The target is a DUF1016 domain-containing protein from Cyanophyceae.

Target sequence: MSKLEPRPSSTLFQEIRDLIDQARQRTAIAVNAELTLLYWQVGQRIHTQILQGDRATYGRQIINTLSAQLTEVYGKGWSKRQLHQCVQFAIAFPELQIVHN

Starting antibody Fv, with each chain numbered sequentially: VH: DVQLQESGPSLVKPSQTLSLTCSVTGDPDGDLGVSWIRKFPGNRLEYMGFVNYDGITFYNPSLKSRISITRDTSKNQYYLDLNSVTTEDTATYYCANNDGDYWGQGTLVTVSA VL: DIVLTQSPATLSVTPGNSVSLSCRASQSVLSSLHWYQQKSHESPRLLIKYAKELVSGIPSRFSGSGSGTDFTLSINSVETEDFGMYFCQQSFGLLRTFGGGTKLEIK

Structure prediction before any mutation:
């Protein structure tokens, strides 16, 4: 009596590969949606603070100061340019609704 | 230090325009952002709107058709106009800086026939 | 509108005891929540800004905590000068809103 080693079918391999790929795609979509929402919220908070400010110099300095503070805590990714882009994003889309795909 | 003081009539008839002035002292730059807030009988506070240092205004949507906030930077004065008042507009009216550190003393305005 | 719900509406306390006042927001305001005191015949006075920052000149017996939707103002060892109204106010949105207030009164 010979012993046969089990081999997974090509159908089983394809089913498991599809499960893995679908999970990876859902994770990437969710991460991108959260980052988009974060940048919009950052832009909205900065814009609201500028509008509500007491003094004219507040708006000129808020992004510079915030960029330095965020960079100190979180490292690269919070440059003045990136914060300005967040503000422009929030101005362009004042009522952002994000739909997960 | 910054000081704010409200002035205007204490009695206004229904359908008229309520006009108040906020006079600011101790602000040498003359560009303070100022808010108007009112307190109804029964201790409910309502944020009415602001004018910022660039002259940009924001109005509470519930008042948007009736409210105007303006300023005269040469006099360091800020103005609230509320049109077509009713008895429901009876309140103590305050001006404050936008950061909320400095408030006027408040002025009671009664709307009564 | 962002609705702020303060509880309790009235809080009776014997001087020397400690109290906590609650403010709950209908949606997250992050840390853009401020606390005011208003005594009879006086204007509102800012006590705490941005949930936890004690304003210069305010006694250290006042403290704030919370973020998002649930906020607390604490007064350790209440003094007779502390009796009056307490309001929370949010500045997360352009339309700032106030809570309904808590009256702190002598027991």
């Amino acid at each position: 009596m010979s012993k046969l080693e089990p081999r997974p079918s090509s159908t089983l391999f394809q089913e498991i590969r599809d499960l893995i790929d679908q999970a990876r795609q859902r994770t990437a979509i969710a991460v991108n949606a959260e980052l988009t929402l974060l940048y919009w919220q950052v832009g909205q908070r900065i814009h609201t603070q500028i509008l509500q400010g007491d003094r004219a110099t507040y708006g000129r300095q808020i992004i510079n100061t915030l960029s330095a503070q965020l960079t100190e805590v979180y490292g690269k990714g919070w440059s003045k340019r990136q914060l300005h882009q967040c503000v422009q994003f929030a101005i362009a889309f004042p009522e952002l609704q994000i739909v997960h795909n | 230090d910054v000081q704010l003081q409200e002035s205007g009539p204490s009695l206004v008839k229904p359908s008229q325009t309520l006009s108040l002035t906020c006079s600011v002292t101790g602000d040498p730059d003359g560009d303070l952002g100022v808010s108007w807030i009112r307190k109804f009988p029964g201790n409910r506070l309502e944020y009415m709107g602001f004018v910022n240092y660039d002259g940009i205004t924001f109005y509470n949507p519930s008042l948007k058709s009736r409210i105007s906030i303006t300023r005269d930077t040469s006099k360091n004065q800020y103005y609230l106009d509320l049109n077509s008042v009713t008895t429901e507009d009876t309140a103590t009216y305050y001006c404050a800086n936008n950061d909320g550190d400095y408030w006027g003393q408040g002025t009671l305005v009664t709307v009564s026939a | 509108d962002i609705v702020l719900t303060q509880s309790p509406a009235t809080l009776s306390v014997t001087p020397g005891n400690s109290v906590s006042l609650s403010c709950r927001a209908s949606q997250s305001v992050l840390s853009s929540l401020h606390w005011y005191q208003q005594k009879s015949h006086e204007s509102p006075r800012l006590l705490i800004k941005y949930a936890k920052e004690l304003v210069s000149g305010i006694p250290s017996r006042f403290s704030g905590s919370g973020s998002g939707t649930d906020f607390t103002l604490s007064i350790n060892s209440v003094e007779t000068e502390d009796f009056g109204m307490y309001f929370c106010q949010q500045s997360f949105g352009l339309l700032r809103t106030f809570g309904g207030g808590t009256k702190l009164e002598i027991k």

Every structure and effect described here comes from computational prediction, with no lab measurement behind it.

What happens with VH Asp31Ser, Gly33Val and Phe50Leu?

Result: The mutant is predicted to diminish binding. In the starting design, VH Asp31 forms a salt bridge with target Arg55, VH Gly33 hydrogen bonds to target Asp54 backbone to backbone, and VH Phe50 rests on target Leu51 and Gln52. The mutant has no reliable pose, but losing a charge, crowding a close backbone approach and shrinking a hydrophobic surface could each contribute. The starting design remains the running best.

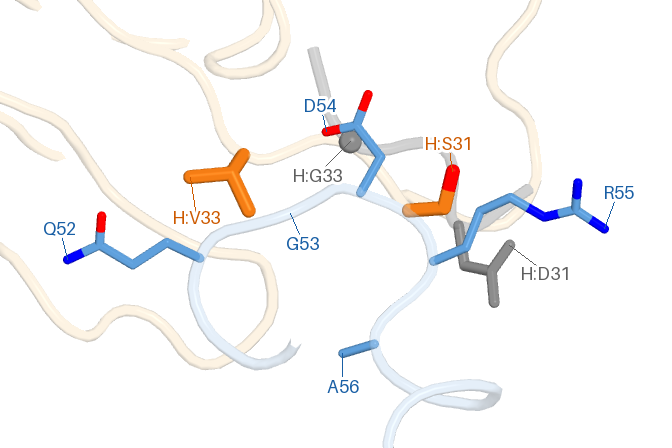
VH Gly33Val and Asp31Ser beside target Gln52 through Ala56, with old side chains gray, new ones orange and target residues blue. These views use one predicted model apiece and draw its polar contacts as dashes; some don't hold up in repeat predictions, and the text doesn't count them.

How about VH Leu32Val and Asp99Tyr with VL Tyr50His?

Result: Affinity is expected to fall. VH Leu32 lies against target Asp54 and Arg55, and VL Tyr50 hydrogen bonds to target Gln49. VH Asp99 bonds to target Asp54 through its backbone, despite their like charges. Tyrosine removes that repulsion but may be too bulky, although the new pose is too uncertain to tell. The mutant is dropped.

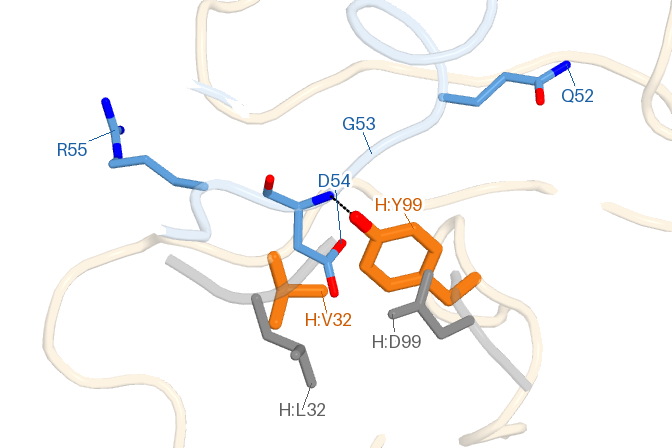
VH Asp99Tyr and Leu32Val near target Gln52, Gly53, Asp54 and Arg55.

Do the conservative substitutions VH Ile56Thr, Phe58Tyr, Asp99Asn and Asp101Glu make a difference?

Result: Together they are predicted to diminish binding, and none is kept. VH Phe58 and Asp101 have no stable target contact to lose, and VH Asn99 would remove a charge conflict. VH Ile56, however, touches target Leu51, which a smaller, polar threonine should suit less well. With no dependable pose, that remains an inference.

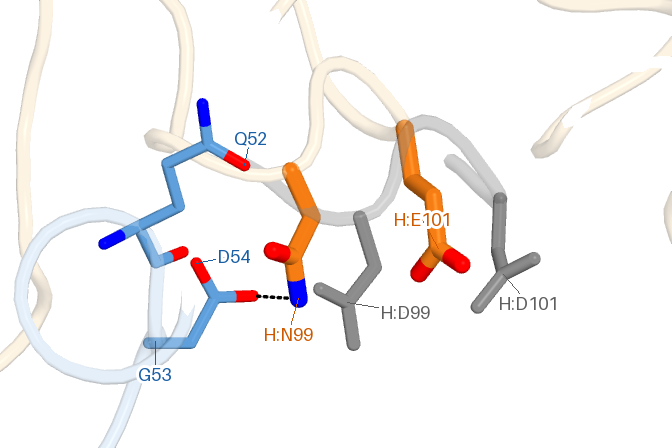
VH Asp99Asn and Asp101Glu with target Gln52, Gly53 and Asp54.

What if VH Leu32Val is paired with VH Tyr53Val?

Result: Predicted binding is about unchanged, so the running best stands. VH Tyr53 in CDR-H2 covers target Gly53 through Ala56 and hydrogen bonds to the backbone of target Ile50. Valine there reaches only target Arg55, while VH Val32 just grazes target Asp54. The salt bridge from VH Asp27 also goes, but VH Asp31 gains packing and a backbone hydrogen bond with target Arg55, which may compensate.

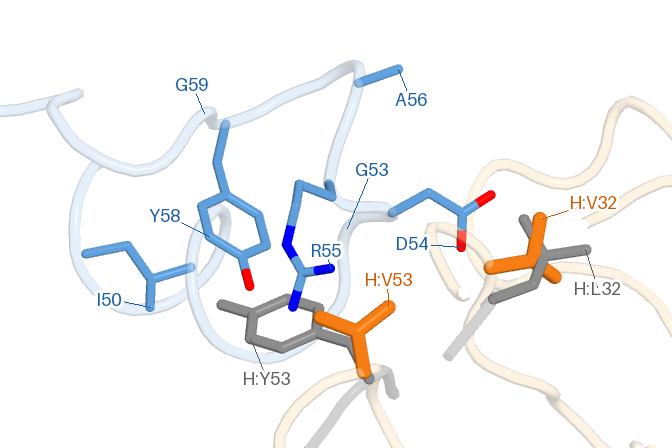
VH Tyr53Val and Leu32Val beside target Ile50 and Gly53 through Ala56.

Where do VH Asp27Asn and VL Leu94Phe lead?

Result: The pair is expected to reduce affinity and is set aside. Asparagine lacks the charge that pairs VH Asp27 with target Arg55. VL Leu94 in CDR-L3 fits against Thr48 and Leu51 on a target helix, where a rigid ring may be awkward. No trustworthy pose emerges to distinguish these possibilities.

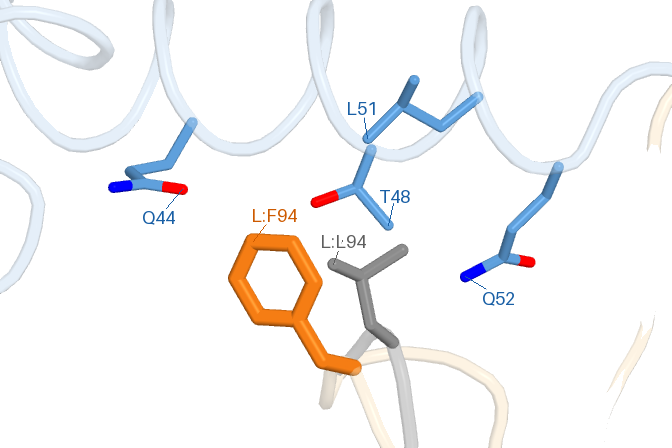
VL Leu94Phe, overlaid on the earlier design's pose, near target Gln44, Thr48, Leu51 and Gln52.

What comes of VH Asp27Leu and Tyr53Asp with VL Leu94Asn?

Result: The mutant is predicted to diminish binding sharply and is discarded. Its placement is uncertain, but each substitution looks mismatched. VH Leu27 cannot form a salt bridge with target Arg55, VH Asp53 puts a negative charge near target Asp54, and VL Asn94 offers a polar amide to hydrophobic target Leu51.

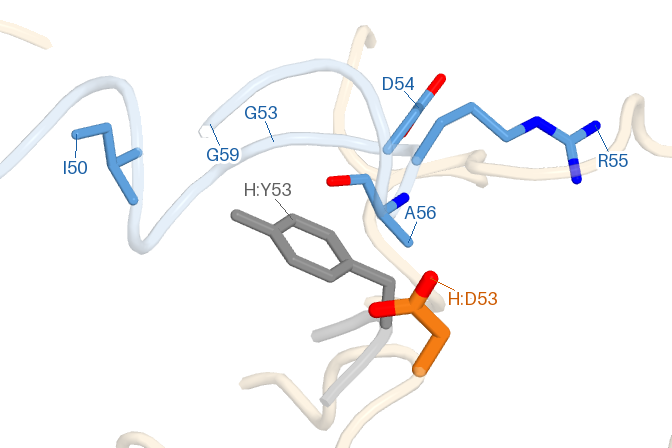
VH Tyr53Asp, overlaid on the earlier design's pose, with target Ile50 and Gly53 through Ala56.

How does a mutant with VH Gly33Ile, Tyr53Ser and Asn98Leu and VL Tyr50His fare?

Result: A large drop in affinity is expected, and the running best holds. VH Asn98 in CDR-H3 hydrogen bonds to the backbone of target Gln52, which a leucine side chain cannot do. VH Ile33 may crowd the target's Gly53–Arg55 loop, VH Ser53 would cover little of it, and VL His50 may fall short of target Gln49. The model finds no convincing pose to test these ideas.

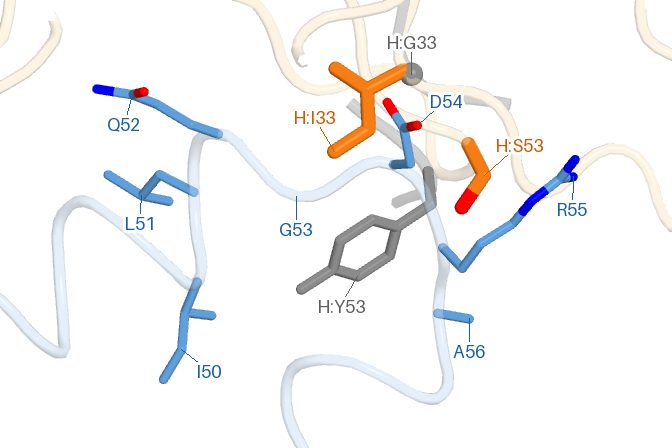
VH Tyr53Ser and Gly33Ile, overlaid on the earlier design's pose, along target Ile50 through Ala56.

What do VH Asp54Ala and VL Gly93Thr do?

Result: They leave expected affinity much as it was and are not adopted. VH position 54 has no lasting target contact before or after. VL Thr93 only brushes target Thr48 and Gln52, giving up glycine's backbone hydrogen bond to the latter. Bonds from VH Asn98 to target Gln52 and from VL Phe92 to target Arg45 also disappear, so the contacts do not explain the steady outcome.

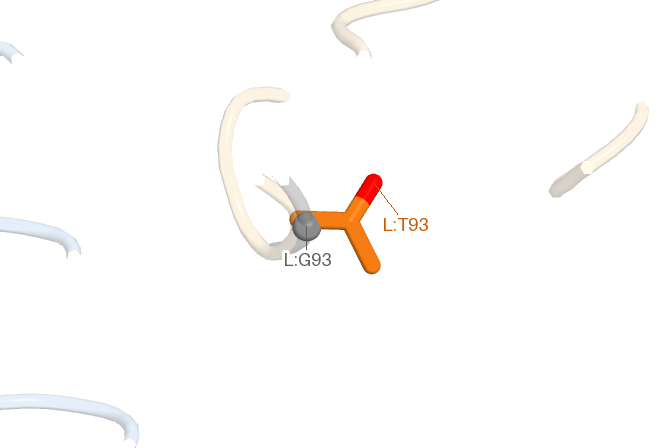
VL Gly93Thr, with no target residue close enough to be drawn.

Now, what of VH Gly33Lys, Tyr53Phe and Asp99Ser?

Result: This combination is predicted to diminish binding greatly and goes no further. VH Lys33 could in principle attract target Asp54, but may be too long for a spot where the backbones meet. VH Phe53 lacks the hydroxyl for bonding to target Ile50, while VH Ser99 removes a repulsive charge. The pose is unreliable, and no single substitution can be blamed.

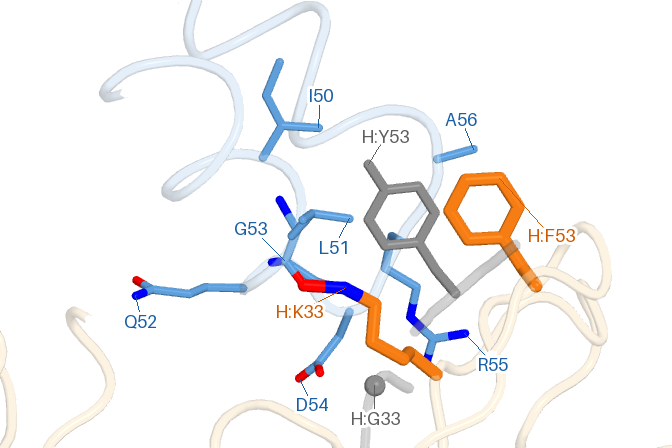
VH Tyr53Phe and Gly33Lys along target Ile50 through Ala56.

How does the interface respond to VH Asp31Gly with VL Ser32Asn and Phe92Tyr?

Result: Little change in binding is predicted, and the running best stays. VL Asn32 preserves serine's hydrogen bond to target Arg45, and VL Tyr92 keeps both the packing and the backbone bond to that arginine. VH Gly31 gives up a salt bridge with target Arg55, perhaps offset by a new bond to it from the VH Gly30 backbone. Two hydrogen bonds to target Gln52 are lost without evident cost.

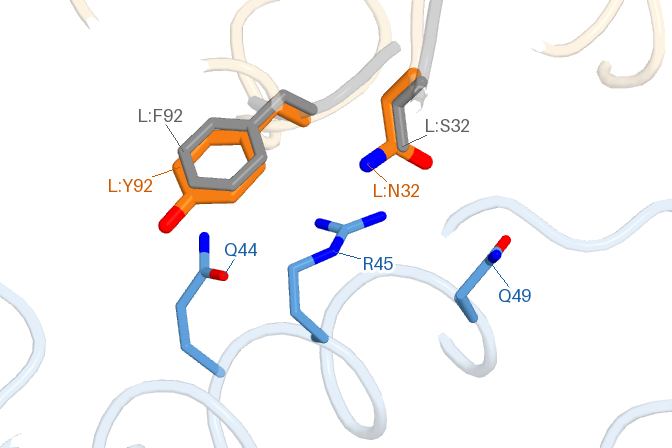
VL Phe92Tyr and Ser32Asn with target Gln44, Arg45 and Gln49.

What follows from VH Asn98Asp with VL Leu30Tyr, Ser32Lys and Gly93Asp?

Result: The mutant is expected to reduce affinity steeply and is left behind. No credible pose is found, though charge offers a plausible reason. VH Asp98 would sit beside target Asp54, and VL Lys32 beside target Arg45, replacing neutral hydrogen-bonding residues with like charges. VL Tyr30 and Asp93 also add bulk at contacts with target Arg45 and Gln52, respectively.

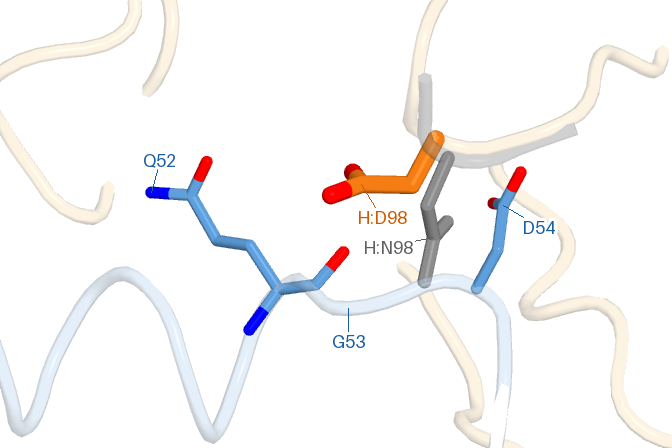
VH Asn98Asp, overlaid on the earlier design's pose, beside target Gln52, Gly53 and Asp54.

What about VH Asp27Tyr, Leu32Asp, Tyr53Trp and Asn98Lys?

Result: Predicted binding falls a long way, so these are not retained. VH Tyr27 forfeits the salt bridge to target Arg55, and VH Asp32 puts an acid where leucine touched target Asp54. VH Trp53 and Lys98 ask for more room along the same target loop. These are chemical inferences, since the mutant's position is unresolved.

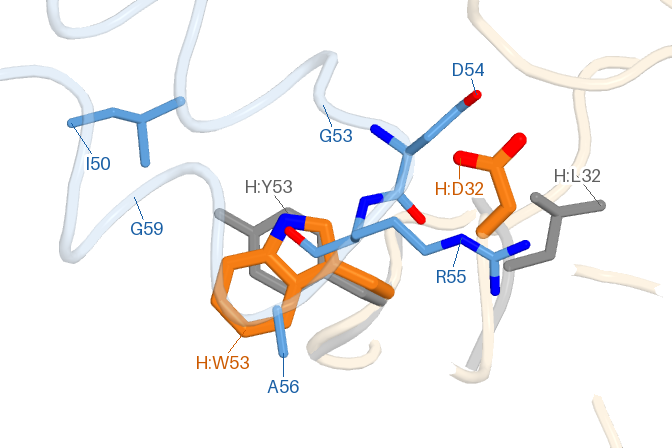
VH Tyr53Trp and Leu32Asp, overlaid on the earlier design's pose, near target Ile50 and Gly53 through Ala56.

What is the effect of VH Gly33Pro and Asp99Met with VL Phe92Trp?

Result: They are predicted to diminish binding severely and are rejected. All three original residues hydrogen bond through their backbones, the VH pair to target Asp54 and VL Phe92 to target Arg45. Proline has no backbone NH to donate and restricts loop shape, while methionine and tryptophan add bulk. Any of these might interfere, but there is no firm pose to inspect.

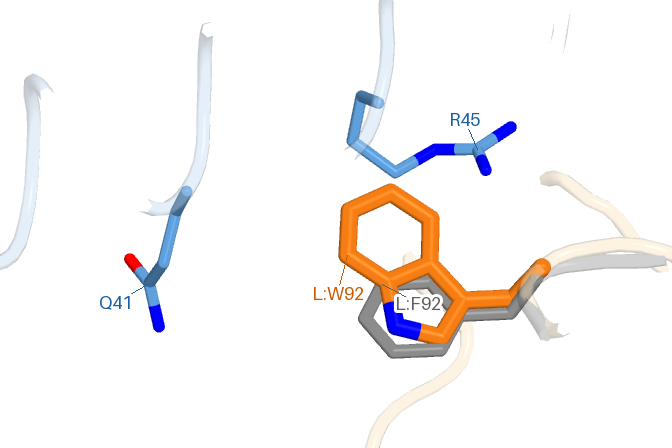
VL Phe92Trp, overlaid on the earlier design's pose, with target Gln41 and Arg45.

What happens when CDR-L3 takes VL Leu94Val and Arg96Lys?

Result: The pair is expected to enhance affinity and becomes the running best. VL Val94 still packs against target Thr48 and Leu51 and adds a backbone hydrogen bond to target Gln52. VL Lys96 touches that glutamine but loses arginine's hydrogen bond to it.

The heavy chain adjusts too. VH Asp31 gains a bond to the backbone of target Ala56, while VH Asn52 and Tyr53 switch their backbone partners to target Ile50 and Gly59, respectively. The benefit may lie in this overall reseating.

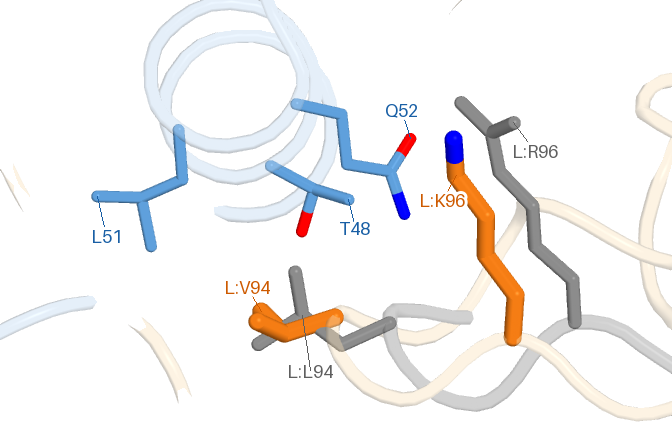
VL Leu94Val and Arg96Lys with target Thr48, Leu51 and Gln52.

On that design, what do VH Gly33Ser, Asp54Glu and Asp99Ser do together with VL Val94Leu?

Result: They are predicted to boost binding, and all four pass into the running best. VH Ser33 keeps the backbone bond to target Asp54 and adds hydrogen bonds to the backbone of target Gly53 and Asp54. VH Ser99 replaces repulsion from target Asp54 with a hydrogen bond. VH Glu54 loses a salt bridge that aspartate had formed with target Arg60 in the previous running best, and VL Leu94 keeps valine's packing without its backbone bond.

The serines are the likeliest contributors, though neither is tested alone. Asp99Ser also appeared in the much poorer mutant with VH Lys33 and Phe53, so any benefit depends on its neighbours.

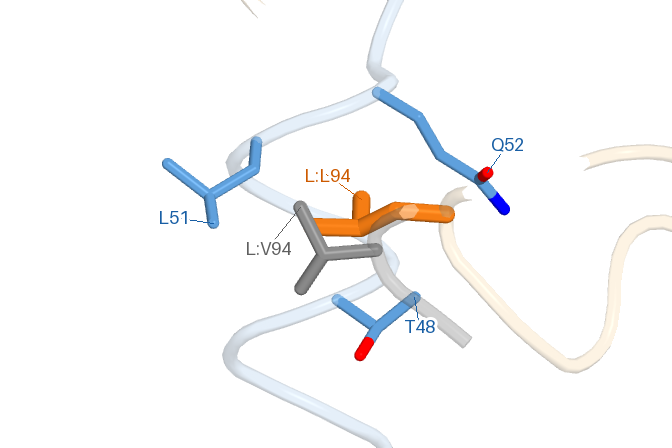
VL Val94Leu against target Thr48, Leu51 and Gln52.

What do VL Tyr50Gly, Gly93Gln and Lys96Arg bring?

Result: This mutant is expected to enhance affinity and takes over as the running best. VL Arg96 restores a hydrogen bond to target Gln52, which lysine by now only skims. VL Gln93, like the glycine before it, makes only slight contact, and VL Gly50 gives up the bond to target Gln49. Arginine may account for the gain, but the three effects cannot be separated.

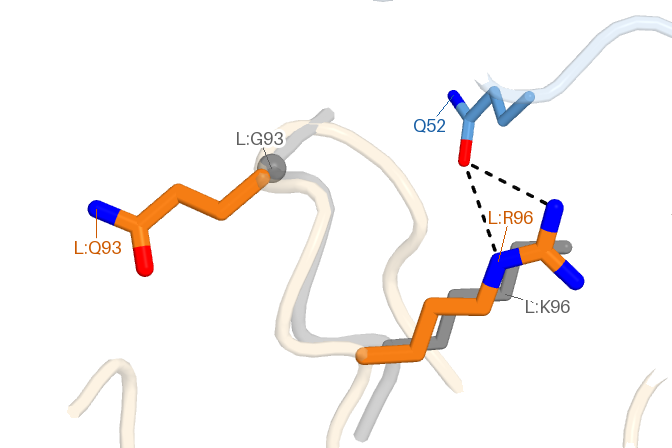
VL Gly93Gln and Lys96Arg near target Gln52.

This is the best design overall, carrying VH Gly33Ser, Asp54Glu and Asp99Ser and VL Tyr50Gly and Gly93Gln. It is predicted to bind far better than the starting design, with moderate confidence in the modelled interface.

Final sequence: VH: DVQLQESGPSLVKPSQTLSLTCSVTGDPDGDLSVSWIRKFPGNRLEYMGFVNYEGITFYNPSLKSRISITRDTSKNQYYLDLNSVTTEDTATYYCANNSGDYWGQGTLVTVSA VL: DIVLTQSPATLSVTPGNSVSLSCRASQSVLSSLHWYQQKSHESPRLLIKGAKELVSGIPSRFSGSGSGTDFTLSINSVETEDFGMYFCQQSFQLLRTFGGGTKLEIK

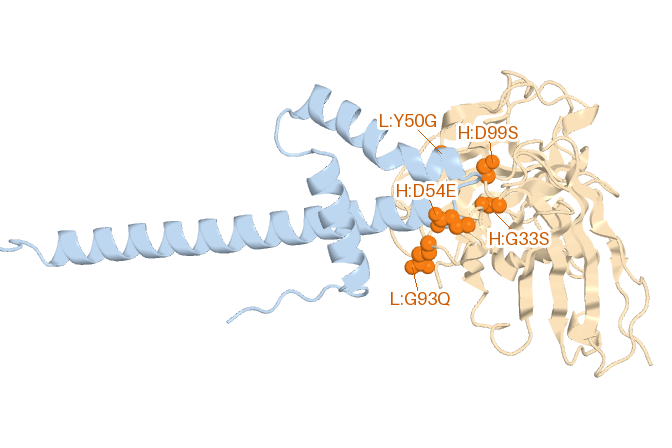
The whole final complex, with the target pale blue, the binder pale orange and side chains that differ from the start as orange spheres.

So what does this target want from a binder? Around its Gly53–Arg55 loop, the predictions favor small, neutral hydrogen-bonding side chains: serine at VH 33 and 99, and asparagine at VH 97 and 98. They favor aspartates at VH 27 and 31 facing target Arg55, though one salt bridge can be spared when other contacts form. Tyrosine at VH 53 spans the loop and reaches the target backbone, with valine tolerated in one pairing.

Along the target helix, the favored partners for Leu51 are hydrophobic: VH Phe50, VH Ile56 and leucine or valine at VL 94. Target Gln52 takes a hydrogen bond from VL Arg96, while target Arg45 suits serine or asparagine at VL 32 and phenylalanine or tyrosine at VL 92. The bond to target Gln49 appears dispensable.

Judging from mutants that all carry several substitutions, the predictions argue against bulk or proline at VH 33, replacing VH Asn98 or Asp27, added negative charge beside target Asp54, and positive charge facing target Arg45.